Researcher: Which surface of the target, a DUF3592 domain-containing protein from Flavobacteriaceae, does this nanobody cover? Here are the sequences.

Target: MSKFNSKSFNDIKINPWGFGLIFFIVGVYFMANDFKLPSFFLFEKTNEVRATIVEIKPTYGIKGRVLQLLIYEYKVEDSLYQDRVKAGFGYGYKHVGDQLLVEYSVNNPQKNEVIGQY

Starting nanobody: EVQLVESGGGLVQPGGSLRLSCAASGFTSSNKVMAWFRQAPGKEREGVSGISSISGSTYYADSVKGRFTISSDNAKNTVYLQMNSLRPEDTAVYYCARVVKFRELKLEPEYFDYWGKGTLVTVSS

A model of the two together, with the target as the first chain:
């Protein structure tokens, strides 16, 4: 009577630490590439504010194009906020002091999206 | 060396005015937020006013709104605090502070990286 070694699909072990490692690697990649997830304002009260570009750094787009990374600043009540956005298609060439139109969440003003330019 | 130097403190009667200056030197970044803090004897350091160098955004504590005005001369790297209608409770050592990078900034001491030595303001009859 021969014994056979078999691996069924029920014997495939899913390694939860592999998922953790993948998320870590993805997170490091996003931070290194200045990636920012789009903001979604589902069921949220929002307001608009004029933000000022306070710093510009070089960055890279998907095909390795050199883009401007715009660091912008806006005030909500008694707090200042800074965030960043890659100046992709439609931004034109920007300078420090230029202004952006930013939509932000009233309950969490760090959550924001650039929705226009001046 | 990086340095913040306050000046303009002194003794003044209630209802009087003073203008504080904070000159910054040795910093390489022009993008900054400058602020004034004060500390009265036996009290914790509290935020008074702040200004962003590029955006021009300003902040005032409720206790000084309408009486104090912050302004900046970016060419001189100097920030001013015009203090009008002074009251005895404004008596404190006034400190200049600076920060460059932040995600969220409130006028609280822990948010600021650089500090001057302070200038004494005494409001007394």
């Amino acid at each position: 009577m021969s014994k056979f070694n078999s691996k069924s699909f029920n014997d495939i072990k899913i390694n939860p630490w592999g998922f953790g490692l993948i998320f870590f690697i993805v997170g490091v990649y996003f931070m290194a590439n200045d990636f920012k997830l789009p903001s979604f304002f589902l069921f949220e009260k929002t307001n608009e504010v004029r933000a000022t570009i306070v710093e510009i750094k070089p960055t890279y787009g998907i095909k390795g194009r050199v883009l401007q990374l715009l660091i912008y600043e806006y005030k909500v009540e008694d707090s200042l906020y800074q965030d960043r956005v890659k100046a992709g298609f439609g931004y034109g060439y920007k300078h420090v002091g230029d202004q952006l139109l930013v939509e932000y969440s009233v309950n969490n003003p760090q959550k924001n999206e650039v929705i226009g330019q001046y | 060396e990086v340095q913040l130097v306050e000046s303009g403190g002194g003794l003044v009667q209630p209802g009087g005015s003073l203008r504080l200056s904070c000159a910054a030197s040795g910093f390489t970044s022009s993008n900054k937020v400058m602020a004034w803090f004060r500390q009265a004897p036996g009290k914790e350091r509290e935020g008074v006013s702040g200004i962003s160098s590029i955006s021009g955004s300003t902040y005032y504590a409720d206790s000084v709104k309408g009486r104090f005005t912050i302004s900046s001369d970016n060419a001189k790297n100097t920030v001013y605090l015009q203090m009008n209608s002074l009251r005895p409770e404004d008596t404190a050592v006034y400190y200049c502070a600076r920060v460059v990078k932040f995600r969220e900034l409130k006028l609280e001491p822990e948010y600021f990286d650089y500090w001057g030595k302070g200038t004494l303001v005494t409001v007394s009859s």

Modeller: It covers neighbouring strands and nearby loops, mainly through CDR2 and CDR3. Numbering is sequential along each chain. Every structure here is predicted, and every effect is computed from the modelled interface rather than measured.

Researcher: What does the nanobody mutant p.Ser55Thr/p.Val100Leu do? Ser55 packs against target Thr52 and hydrogen-bonds to target Glu73, while Val100 grazes target Gln82.

Modeller: It ranks level with the start, which remains the running best. Thr55 keeps both contacts and also packs against Glu73, so preserving the hydroxyl probably suffices. Leu100 has no steady partner.

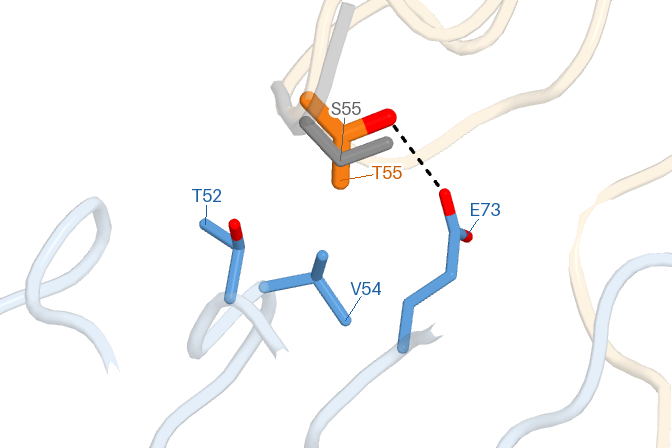
At p.Ser55Thr, the old side chain is gray, the new one orange, and target Thr52, Val54 and Glu73 blue. Here and below, any dashes link polar atoms that lie close in one sampled model; the description keeps to bonds found in a majority of the models.

Researcher: And p.Asn31Asp/p.Ile54Leu? Both original residues lie against target Val54, and Ile54 also meets target Val96.

Modeller: That is predicted to weaken binding. Asp31 loses its contact and Leu54 misses Val96. This greasy patch may dislike the charge, leucine's different branching, or both.

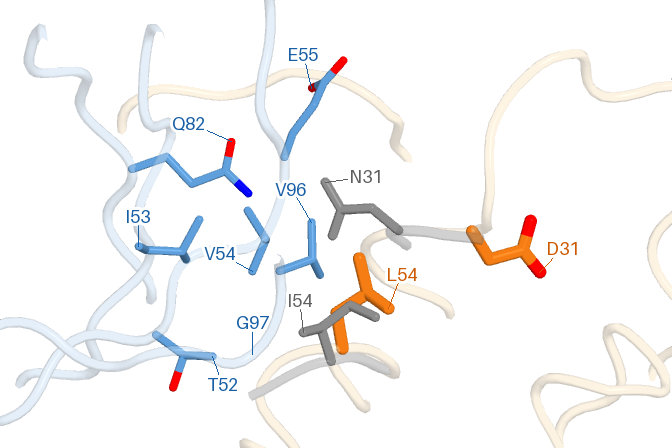
Mutations p.Ile54Leu/p.Asn31Asp near target Val54 and Val96.

Researcher: What about p.Val33Ile/p.Ser55His/p.Tyr59Trp/p.Arg103Leu? On the target, Val33 touches Leu80, Ser55 Thr52 and Glu73, and Tyr59 Asp78. Arg103 pairs backbones with Gln82 and lies by Gln110 and Arg84.

Modeller: It ranks far lower, with no reliable docking. Crowding from the larger side chains or loss of the arginine could be responsible.

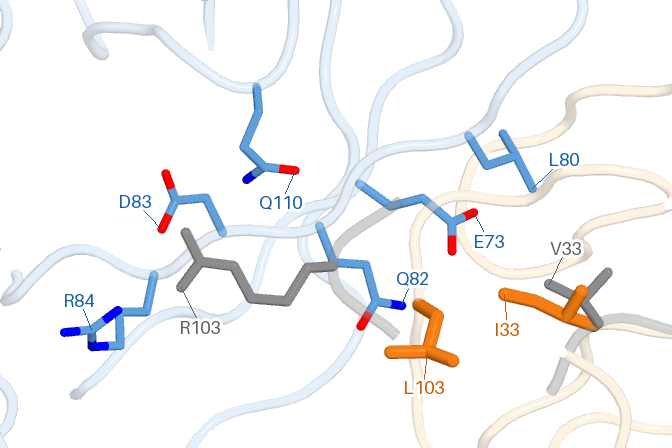
Mutations p.Arg103Leu/p.Val33Ile overlaid on the earlier pose, with target Leu80, Gln82 and Asp83.

Researcher: How does p.Ile54Val/p.Val99Ile fare? Ile54 rests on target Val54 and Val96, and Val99 has no steady partner.

Modeller: The ranking hardly moves, so neither is kept. The nanobody's Val54 reaches both target valines, suggesting that a smaller beta-branched residue is enough. Ile99 stays out of contact.

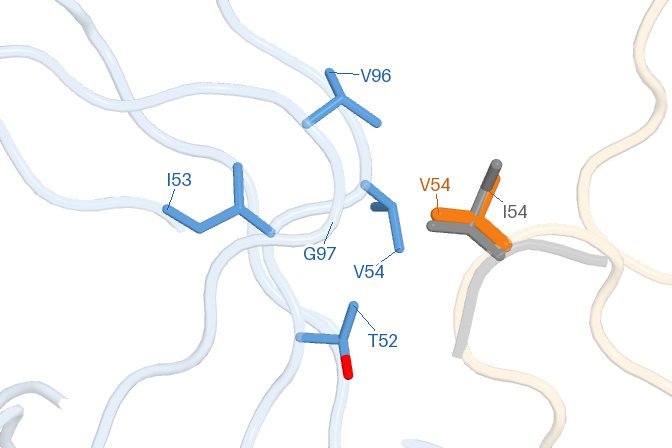
Mutation p.Ile54Val beside target Val54 and Val96.

Researcher: And p.Ser52His/p.Glu104Ile? Ser52 hydrogen-bonds to target Glu73, while Glu104 hydrogen-bonds to and lies against target Tyr81.

Modeller: These are predicted to destabilize the complex severely, leaving its arrangement uncertain. Histidine may be too bulky for serine's place, and isoleucine's side chain cannot hydrogen-bond.

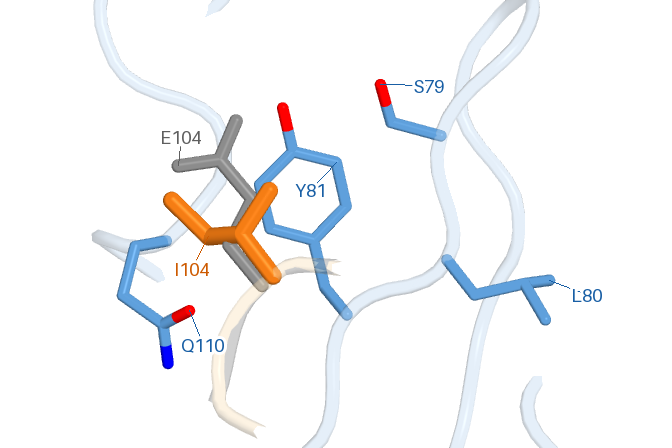
Mutation p.Glu104Ile near target Tyr81.

Researcher: What of p.Ile54Val/p.Val100Asp? Ile54 covers the two target valines, and Val100 brushes target Gln82.

Modeller: This mutant ranks higher and becomes the running best. The nanobody's Val54 keeps its partners, and Asp100 has none. Since p.Ile54Val also appeared in a neutral mutant, the aspartate may matter, but the contacts don't explain the gain.

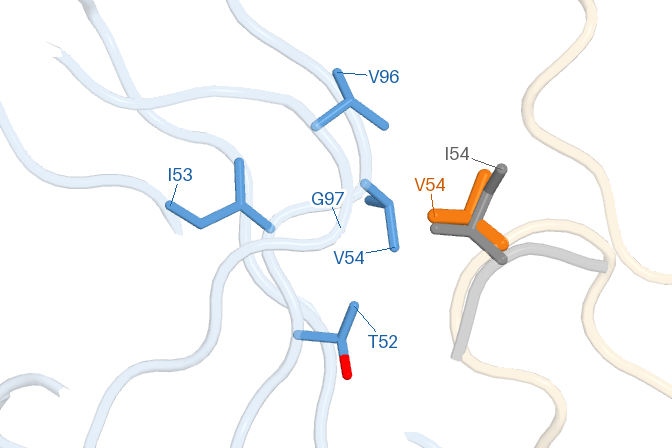
Mutation p.Ile54Val with target Thr52, Val54 and Val96.

Researcher: On that background, what does p.Asn31Gly/p.Phe102Tyr do? Asn31 meets target Val54, and Phe102 lies across target Leu80, Tyr81 and Gln82.

Modeller: Predicted binding weakens. Tyr102 retains those partners and adds packing and a hydrogen bond to target Glu73, while Gly31 scarcely reaches target Val54. Lost packing, or the cost of burying a hydroxyl, may outweigh the new bond.

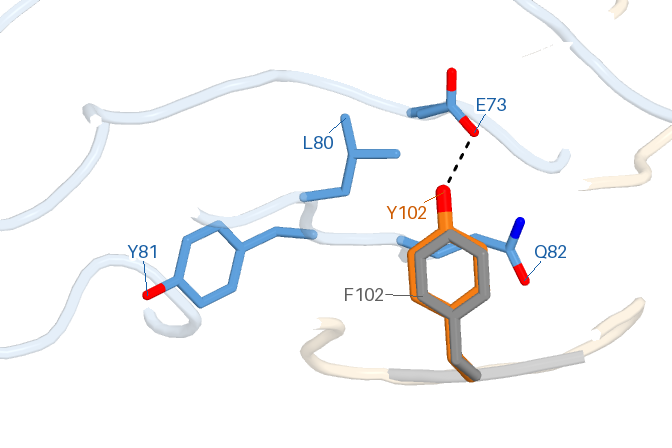
Mutation p.Phe102Tyr among target Glu73, Leu80, Tyr81 and Gln82.

Researcher: And p.Ser57Leu/p.Tyr59Phe/p.Val99Ile/p.Glu108Arg? Ser57 skims target Glu73, Lys75 and Leu80, and Tyr59 touches target Asp78. Val99 and Glu108 have no steady partners.

Modeller: Together they are predicted to strengthen binding, and all carry forward into the new running best. Leu57 packs against target Lys75 and Leu80, and Phe59 spreads over both, plus Asp78 and Ser79. Ile99 and Arg108 make no steady contact, but Arg103 gains a salt bridge to target Asp83. Covering the leucine and the lysine's hydrocarbon stem plausibly helps, though no mutation is isolated.

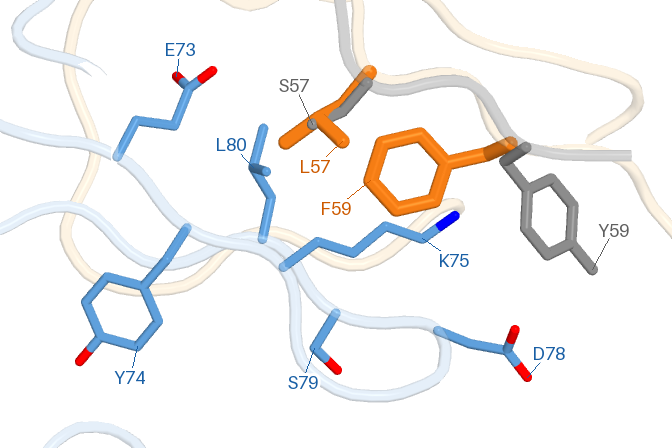
Mutations p.Tyr59Phe/p.Ser57Leu with target Lys75, Asp78, Ser79 and Leu80.

Researcher: What about p.Phe59Trp/p.Lys106Asn? Phe59 covers that patch, and Lys106 hydrogen-bonds to target Ser79.

Modeller: It ranks lower. Trp59 keeps only target Lys75 and Leu80, and Asn106 just brushes Asp78 and Ser79. Ser55 gains packing against target Glu73, but Leu105 loses its packing against target Leu80. The larger ring may fit poorly, and asparagine may be too short.

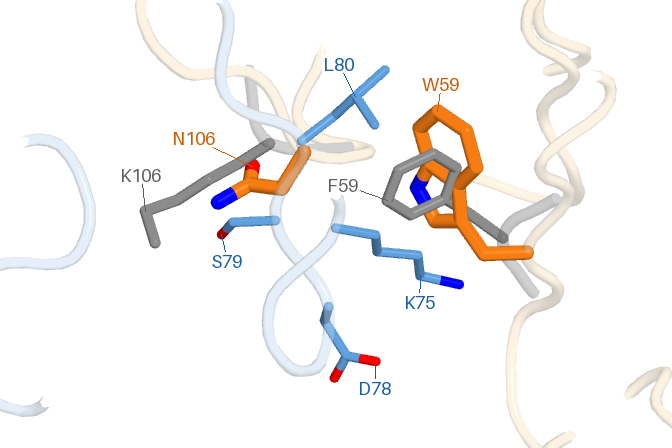
Mutations p.Phe59Trp/p.Lys106Asn near target Lys75, Ser79 and Leu80.

Researcher: And p.Asn31Met/p.Val54Trp/p.Arg103Gln/p.Leu105Trp? The nanobody's Asn31 and Val54 sit on the target's valine patch. Arg103 bonds to target Gln82 and Asp83, and Leu105 packs and pairs backbones with target Leu80.

Modeller: The mutant falls far lower, and its placement is unclear. Tryptophans could crowd both hydrophobic sites, and glutamine cannot form the salt bridge.

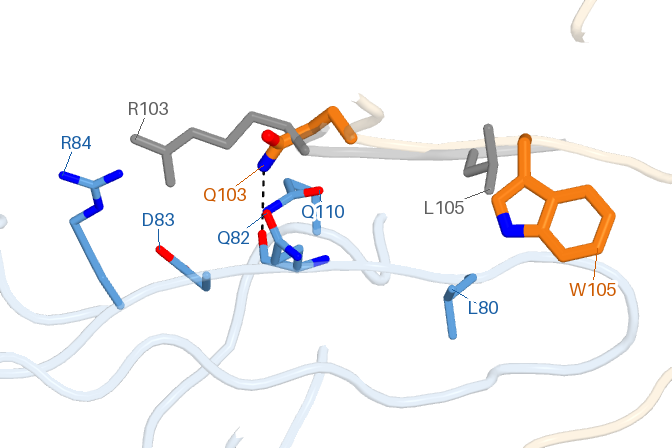
Mutations p.Arg103Gln/p.Leu105Trp beside target Leu80, Gln82 and Asp83.

Researcher: How about p.Asn31Phe/p.Phe59Glu/p.Phe102Ser/p.Glu104Phe? On the target, Asn31 touches Val54, Phe59 the Lys75 patch, Phe102 Leu80 through Gln82, and Glu104 Tyr81.

Modeller: Binding is predicted to weaken sharply, and no dependable pose emerges. Stripping the rings from target Leu80 may contribute, as may placing a carboxylate near target Asp78.

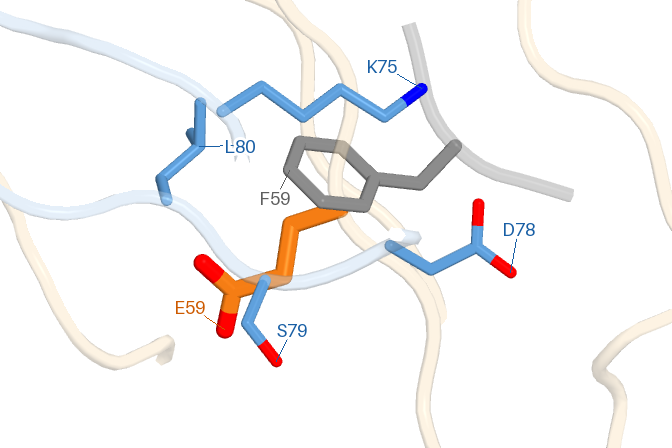
Mutation p.Phe59Glu by target Lys75, Asp78 and Leu80.

Researcher: And p.Val33Arg/p.Phe102Gly/p.Arg103Glu/p.Leu105Ile? Val33 now grazes target Leu80, Phe102 and Leu105 pack against it, and Arg103 bridges to target Asp83.

Modeller: The modelled complex is greatly destabilized, without a trustworthy arrangement. Glycine removes the ring, and glutamate could repel Asp83, although the mutations can't be separated.

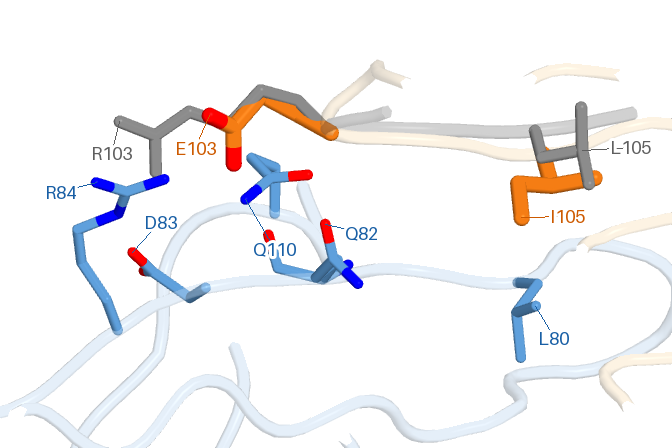
Mutations p.Arg103Glu/p.Leu105Ile near target Leu80, Asp83 and Arg84.

Researcher: What happens with p.Asn31Leu/p.Ser52Gly/p.Ser55Asn/p.Arg103Pro? Asn31 meets target Val54, both serines hydrogen-bond to target Glu73, and Arg103 holds target Gln82 and Asp83.

Modeller: It ranks much lower, with the docking unresolved. Both hydroxyls disappear, and proline lacks the backbone hydrogen used in strand pairing, so several anchors may fail together.

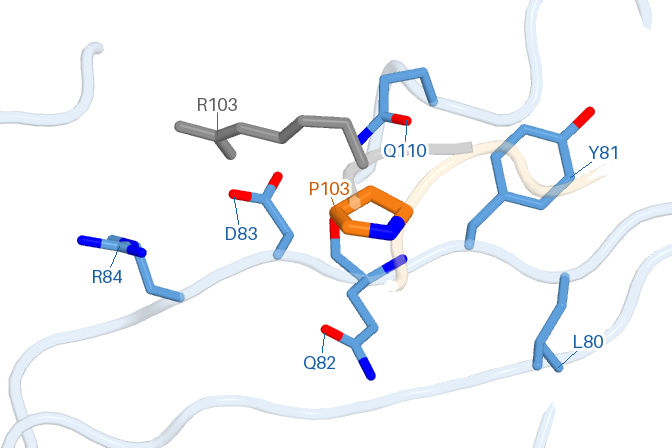
Mutation p.Arg103Pro overlaid on the earlier pose, with target Gln82 and Asp83.

Researcher: And p.Phe102Asn/p.Arg103Leu? The original pair runs along target Leu80 through Asp83.

Modeller: Predicted binding drops steeply, and the nanobody has no convincing placement. Only these neighbours change, so at least one seems important, perhaps for the ring's packing or the arginine's charge.

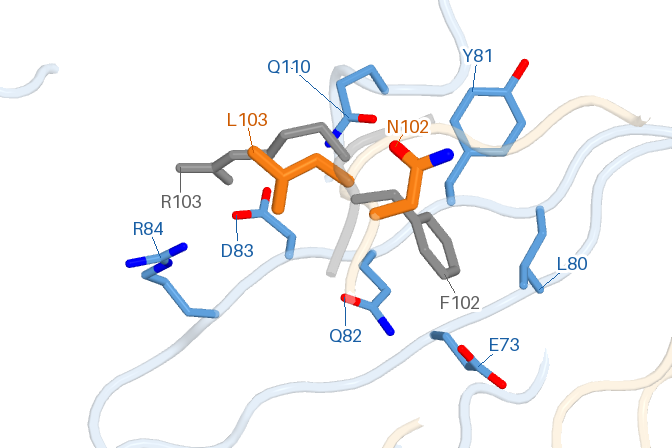
Mutations p.Arg103Leu/p.Phe102Asn along target Leu80, Tyr81, Gln82 and Asp83.

Researcher: What about p.Val54Ile/p.Phe59Tyr/p.Ile99Val/p.Tyr111Asn? The nanobody's Val54 meets the target valines and Phe59 the Lys75 patch. Ile99 and Tyr111 lack steady partners.

Modeller: This one ranks lower. Ile54 keeps both valines, Val99 and Asn111 stay out of contact, and Leu57 picks up target Tyr74. Tyr59 retreats to target Asp78 alone, and Arg103 loses its salt bridge while moving away from target Arg84. That supports phenylalanine at 59 without isolating it.

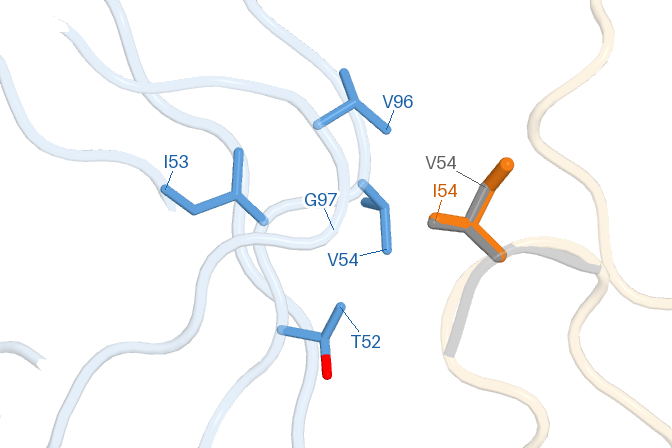
Mutation p.Val54Ile against target Val54 and Val96.

Researcher: And p.Ser52Thr/p.Lys101Arg/p.Arg103His/p.Leu105Ser? On the target, Ser52 bonds to Glu73, Lys101 sits near the like-charged Lys57, Arg103 holds Gln82 and Asp83, and Leu105 holds Leu80.

Modeller: They are predicted to destabilize the complex greatly, and the pose is uncertain. Histidine is shorter and mostly neutral, and serine offers little hydrophobic surface, so those changes are plausible causes.

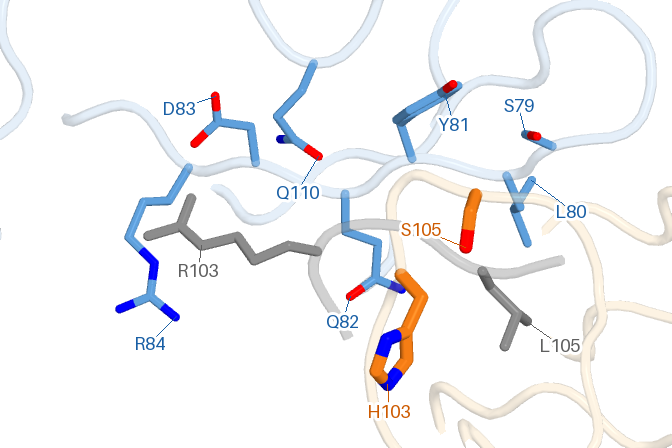
Mutations p.Arg103His/p.Leu105Ser overlaid on the earlier pose, with target Leu80, Gln82 and Asp83.

Researcher: How does p.Ser52Phe/p.Phe102Asn/p.Arg103Leu/p.Leu105Asn fare? Ser52 bonds to target Glu73, and the others line target Leu80 through Asp83.

Modeller: It ranks far lower, with no credible docking. It includes p.Phe102Asn/p.Arg103Leu, already very damaging as a pair, so it says little about the other mutations.

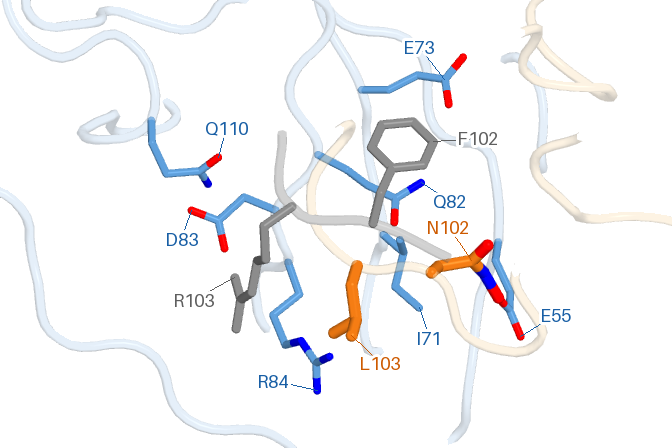
Mutations p.Arg103Leu/p.Phe102Asn with target Glu73, Gln82 and Asp83.

Researcher: Which design comes out best overall?

Modeller: The one carrying p.Ile54Val/p.Ser57Leu/p.Tyr59Phe/p.Val99Ile/p.Val100Asp/p.Glu108Arg. It ranks far higher than the start, and its interface is confidently predicted.

Final nanobody: EVQLVESGGGLVQPGGSLRLSCAASGFTSSNKVMAWFRQAPGKEREGVSGISSVSGLTFYADSVKGRFTISSDNAKNTVYLQMNSLRPEDTAVYYCARIDKFRELKLRPEYFDYWGKGTLVTVSS

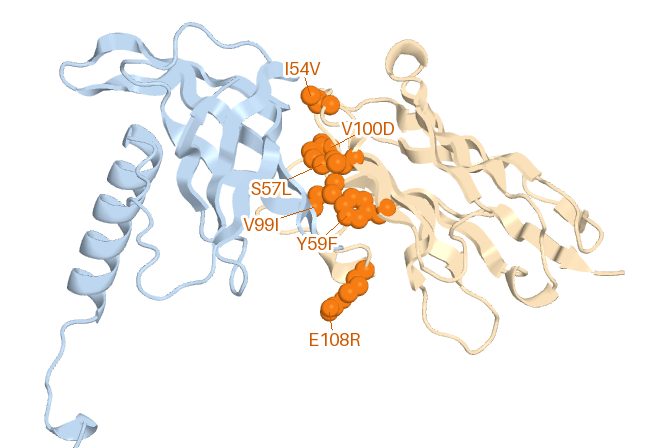
The final complex, with the target pale blue, the nanobody pale orange and side chains that differ from the start as orange spheres.

Researcher: So what does this target want from a binder?

Modeller: The predictions favor a CDR3 that pairs backbones with target Leu80 and Gln82. Phe102 and Leu105 supply hydrophobic packing, Arg103 a positive charge for target Asp83, and Lys106 the reach to target Ser79. In CDR2, they favor small hydroxyl residues at 52 and 55 for target Glu73, valine or isoleucine at 54 for the target valines, and Leu57 with Phe59 over target Lys75 and Leu80. Asn31 is worth retaining against target Val54, as is Asp100, whose role is unexplained.

They disfavor bulky residues at 52, 54 and 55, small or polar replacements at 102 and 105, tryptophan or glutamate at 59, and losing Arg103. Because the mutations always come in groups, each preference for a single position remains an inference.